The target is the PRC barrel domain of ribosome maturation factor RimM from Clostridioides difficile: EGEFFIADMIGMEVLTVDGKYVGILEDVLQYSANDVYVVKGEEDKEFMIPAIKKFVPTIDIDERKMIIDPIKGM

The starting design is a 74-residue minibinder: SARELRRVQIFIEEATTFARNALAGEEDIDEDVINQLMENVRYLIRKHPSKAEGLIELYDLLEELRAQERAANQ

Modelled complex:
Amino acid sequence: EGEFFIADMIGMEVLTVDGKYVGILEDVLQYSANDVYVVKGEEDKEFMIPAIKKFVPTIDIDERKMIIDPIKGM
Amino acid sequence: SARELRRVQIFIEEATTFARNALAGEEDIDEDVINQLMENVRYLIRKHPSKAEGLIELYDLLEELRAQERAANQ
């Protein structure tokens, strides 16, 4: 179950709540309390986004888009 | 691996920035999110002892933030 869902998520476009393109979901890490989404942006920069509603308000599998609420200064 | 340790370092840096912004009143947060971050930090200390110093500093910031949030909700 989780393997198929994770595999379906890799490659999703990642945008901020105000529509700014951030990058592509590259990996999903399984930490203790929640997963962490690894997003690869420009110049191979990686972002580590906890899979918590506060930080990831929307995941749209059909449109293959993930919406994040970024830390100020990102 | 070096890739894994780099990702832990990015997590530390991003979560520390978030915690400091929240302590300064620049981010809204609830205790459940703080607790989830703290649990992940405890997990990472166990798994990556070479990163323990930075993770412990982050844990201390999150404890301070949790105390602030609890006081604000009294």

Every structure and effect described here is computed by prediction rather than measured.

How does the binder mutation I10K change binding to the target? It erodes predicted binding, so the starting design remains the running best. In helix 1, I10 rests against the target's M48. Lysine reaches M48 too, but the nearby salt bridge from binder R6 to target E46 disappears. A charged side chain is probably a poorer partner for that greasy methionine.

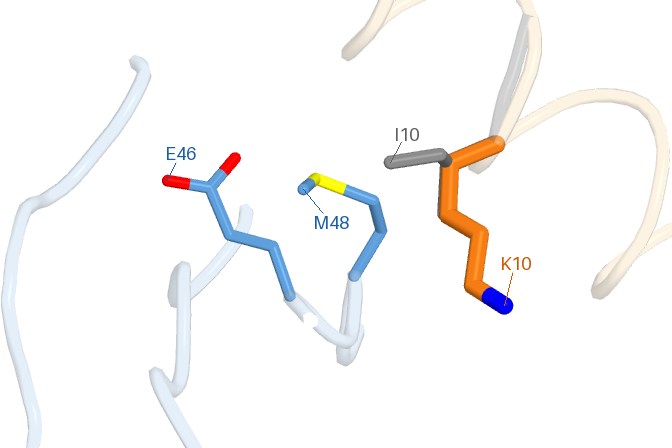
I10K beside target E46 and M48, with the old side chain in gray, the new one in orange and target residues in blue. In every panel, a dashed line is a polar contact in that particular model; the text follows the consensus of the predictions, so the two can differ.

Is N40A harmful or helpful to the complex? Very harmful, the prediction says, and it is dropped. From helix 2, N40 touches target Y31 and A33 and hydrogen-bonds to N34 and the backbone of S32 and A33. Alanine's side chain cannot make those bonds. Their loss is the likely cause, though the variant cannot be placed reliably on the target.

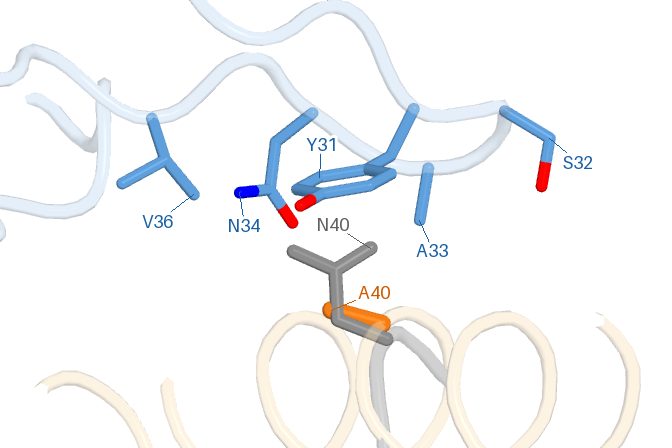
N40A with target Y31, S32, A33 and N34.

Is E14L likely to hurt the interaction? Yes, modelled binding gets worse, and the starting design stays. In helix 1, E14 lies against target F47 and M48 and hydrogen-bonds to the M48 backbone. Leucine keeps the packing but gives up the bond, and binder Q36 loses its hydrogen bond to target N34. New contacts elsewhere apparently do not compensate.

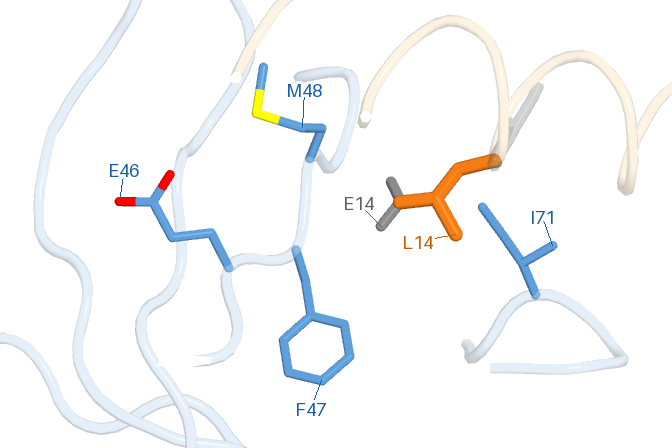
E14L with target E46, F47, M48 and I71.

Is binding better after E14M, or not? Slightly better in the prediction, making this the new running best. Methionine also gives up the backbone bond, but it moves from target F47 and M48 to P50 and I71, while binder E27 gains a salt bridge to target K54. Its flexible, unbranched chain may reach hydrophobic surface that leucine cannot.

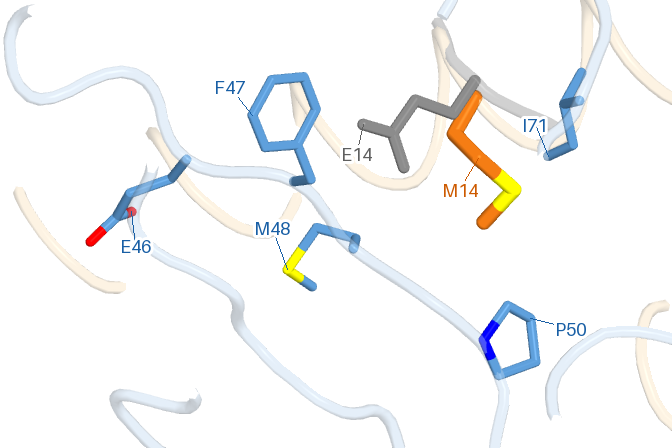
E14M with target F47, M48, P50 and I71.

Would the N21R/Y43E variant outcompete the running best? It is predicted to, narrowly, and both mutations carry forward. In helix 1, N21 only grazes target I71 and K72, whereas arginine settles against K72. In helix 2, glutamate keeps the tyrosine's contacts with target Y31 and S32 and adds hydrogen bonds to the side chain and backbone of S32. Those bonds plausibly suit this loop, but either mutation could supply the gain.

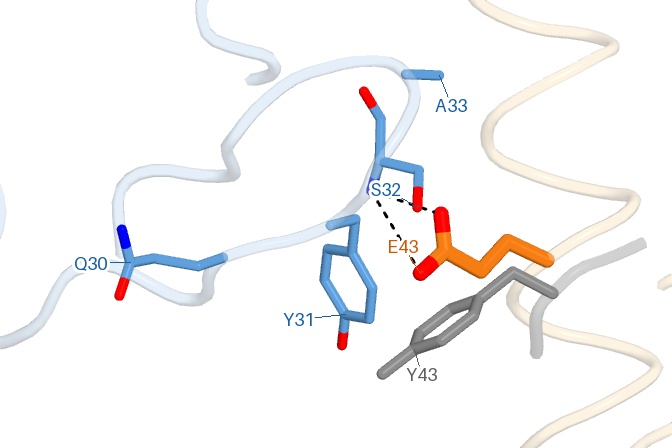
Y43E with target Q30, Y31, S32 and A33.

What does M14D/R21F do to binding? It weakens it in the model, so neither mutation stays. Aspartate trades the methionine's packing, now against target F47, M48 and M74, for a hydrogen bond to the M48 backbone. Phenylalanine keeps the arginine's contact with target K72 and adds G73. Lost hydrophobic contact at position 14 is a reasonable suspect, though the two effects are not separated.

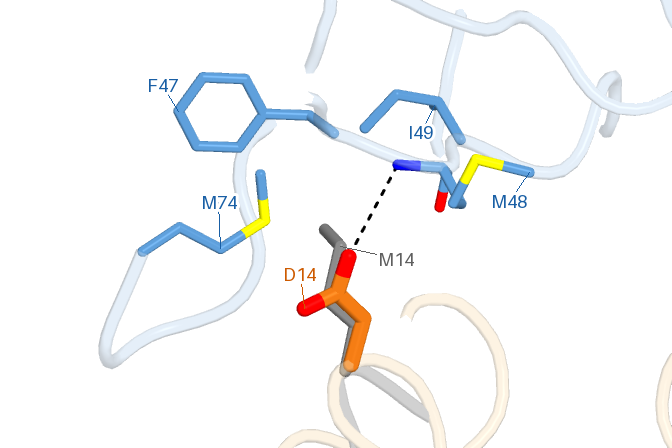
M14D with target F47, M48, I49 and M74.

Does D28Y help or harm the complex? It harms predicted binding and is set aside. This binder loop residue hydrogen-bonds to target K54 through its own backbone, and does so with either side chain. The contacts do not explain the result, although removing a negative charge near a lysine could matter.

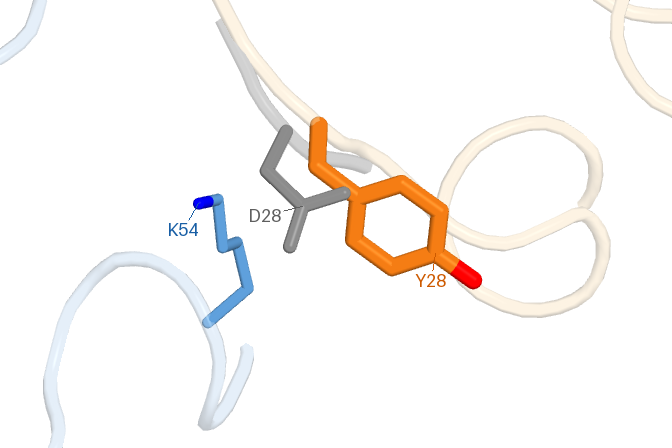
D28Y with target K54.

Should we expect R7M/N40Y to hurt the interaction? Yes, predicted binding falls sharply, and the running best stands. In helix 1, R7 forms salt bridges with target E26, D27 and E46 and leans on V38 and M48, while binder N40 hydrogen-bonds to target N34. Methionine removes the charge, and tyrosine may be too bulky for the asparagine's place. No trustworthy bound structure emerges, so the blame cannot be divided.

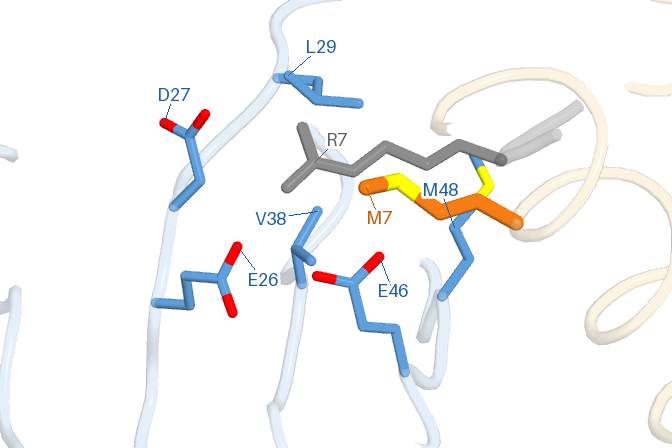
R7M with target E26, D27, V38, E46 and M48.

Does binding improve with V33M, or not? No, it is computed to be far worse, and the mutation is dropped. In helix 2, V33 sits against target I52, K54 and F55. Methionine touches the same residues, but binder M14 shifts from target F47, M48 and M74 to P50 and I71. The extra bulk may change how the whole binder sits.

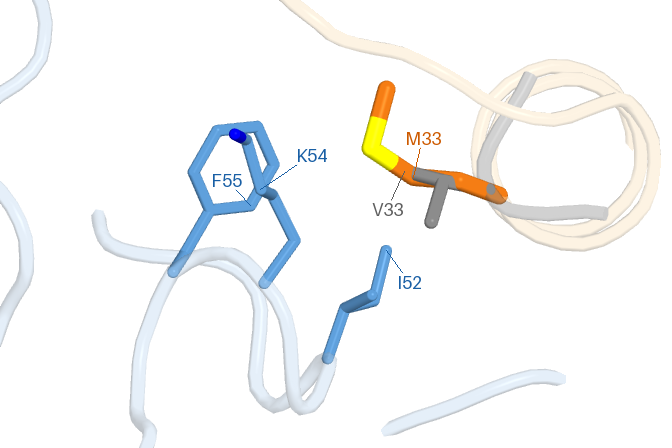
V33M with target I52, K54 and F55.

Would V33S beat the running best for the target? By a small predicted margin, yes, and it takes over. Serine gives up the valine's contacts with target I52 and F55, keeping only K54. Meanwhile, binder E27 and E43 gain hydrogen bonds to the target backbone at K72 and A33, respectively. Together with V33M, this suggests that small size matters more here than hydrophobic contact.

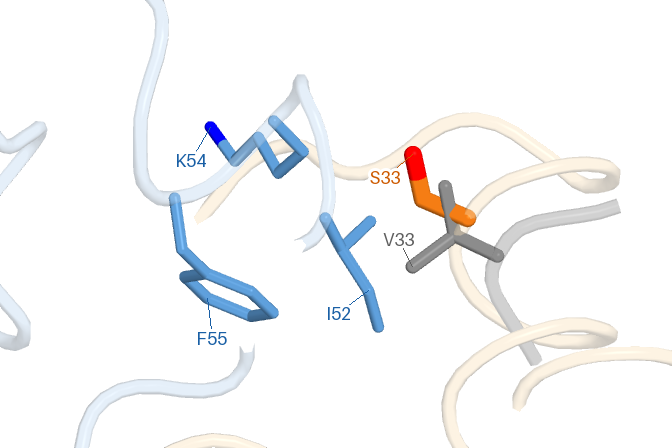
V33S with target I52, K54 and F55.

How does A15M affect binding? It boosts predicted binding and joins the running best. In helix 1, A15 has no consistent contact with the target, while methionine reaches its P50 and F55. Covering these nonpolar rings seems to outweigh the lost contacts between binder F18 and target I71, and between binder E27 and target K72.

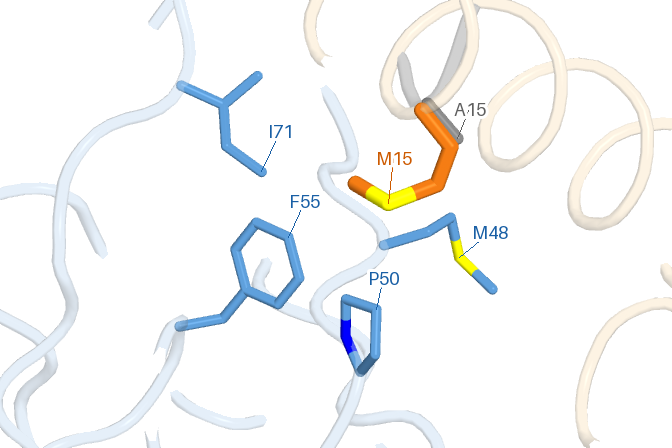
A15M with target M48, P50, F55 and I71.

Is E43D helpful or harmful? Neither: it is roughly neutral in the prediction, and glutamate stays. Both acids touch target Y31 and S32 and hydrogen-bond to the S32 backbone. Aspartate adds a bond to the backbone of target A33, but binder R3 loses its salt bridge to target E26. These and other rearrangements may cancel out.

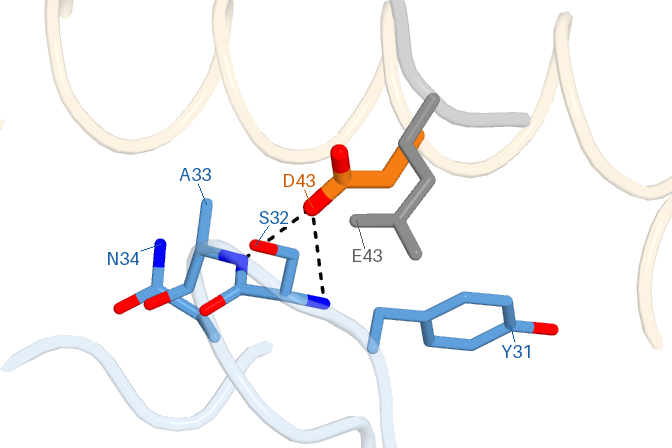
E43D with target Y31, S32, A33 and N34.

Is M14D/F18Y likely to weaken the interaction? Yes, the model ranks it lower, and it is not kept. Aspartate again bonds to the backbone of target M48, sacrificing the methionine's packing against F47, M48, I71 and M74. Farther along helix 1, the ring at position 18 keeps target F55 but swaps K54 for I71. Both variants containing M14D lose, which points toward the aspartate without isolating it.

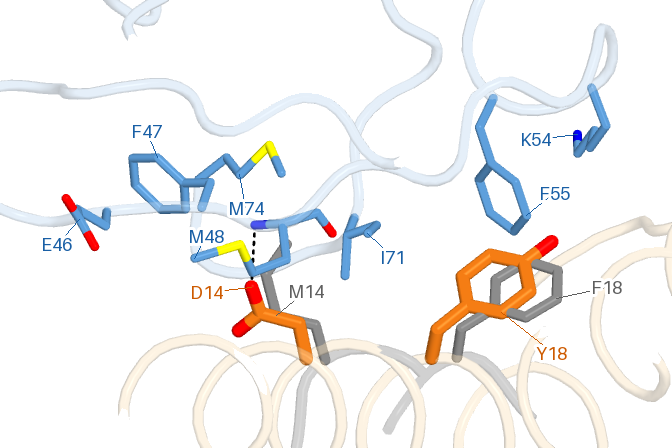
M14D/F18Y with target F47, M48, K54, F55, I71 and M74.

Is binding any better after I10W/E43L? No, it is predicted to be much worse, so both are discarded. Where isoleucine touches target E46 and M48, tryptophan meets F47, M48 and M74. Binder M14 loses target F47, and binder R7 loses its salt bridge to target D27. Leucine at position 43 keeps target Y31 but neither touches nor bonds to S32. Crowding in helix 1 and lost polar contact in helix 2 could both contribute.

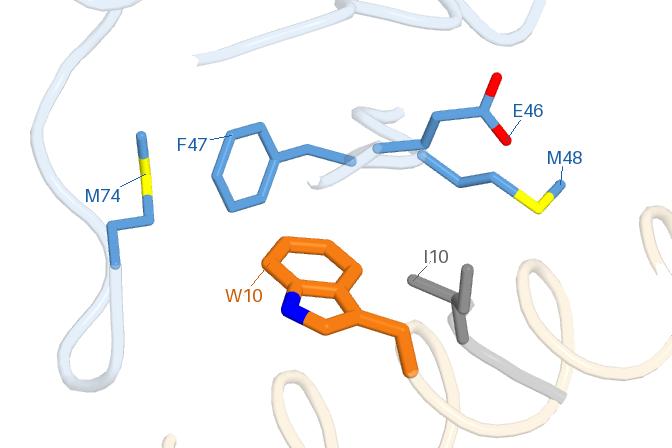
I10W with target E46, F47, M48 and M74.

Would T17Q/R21K outcompete the running best? Probably not: they look evenly matched in the prediction, and the running best is retained. In helix 1, glutamine rests against target K72, which threonine only brushes. Lysine at position 21 behaves like arginine, touching K72 while holding a like charge close to it. Binder R3 loses its salt bridge to target E26, perhaps offsetting the added packing.

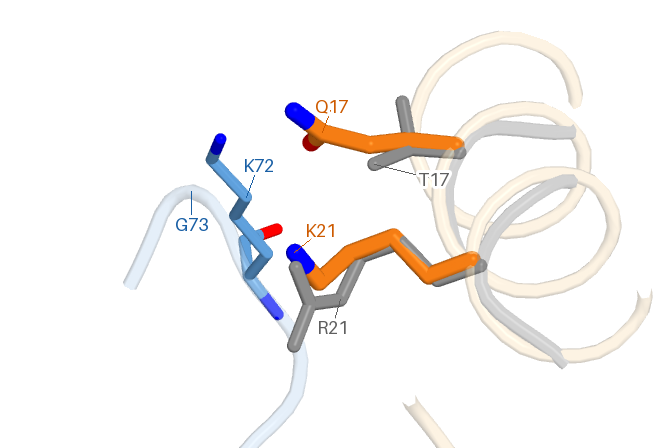
T17Q/R21K with target K72 and G73.

The best design overall carries E14M/A15M/N21R/V33S/Y43E. Its interface is confidently modelled, and its predicted binding is far better than that of the start.

Its sequence is: SARELRRVQIFIEMMTTFARRALAGEEDIDEDSINQLMENVRELIRKHPSKAEGLIELYDLLEELRAQERAANQ

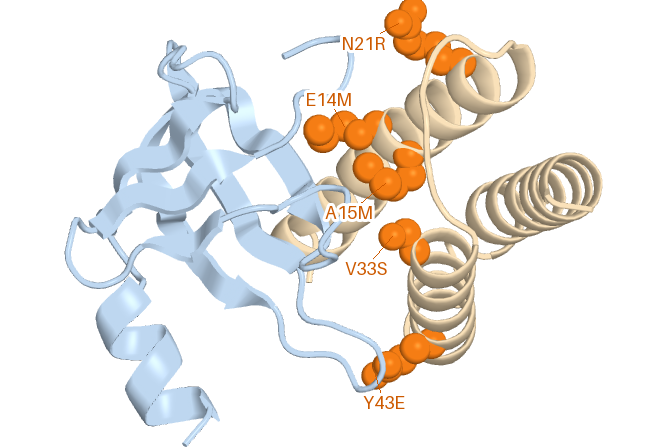
The final complex, with the target in pale blue, the binder in pale orange and the side chains that differ from the start as orange spheres.

So what does this target want from a binder? The predictions favor a hydrophobic face on helix 1, where binder I10, F11, M14, M15 and F18 cover the target surface around F47, M48, P50, F55, I71 and M74. Flexible methionines suit it, plainly at position 15 and slightly at 14. Beside that face, the best design keeps a positive R7 against the target's acidic E26, D27 and E46.

On helix 2, the predictions favor a small residue at position 33 and hydrogen-bonding partners for the target's Y31 to N34 loop: asparagine at 40 and either glutamate or aspartate at 43. They argue against lysine at 10, leucine at 14, tyrosine at 28 and especially methionine at 33 or alanine at 40. Removing the charge at 7, placing aspartate at 14 or leucine at 43, and putting a large aromatic at 10 or 40 also look risky, though that evidence comes only from paired mutations.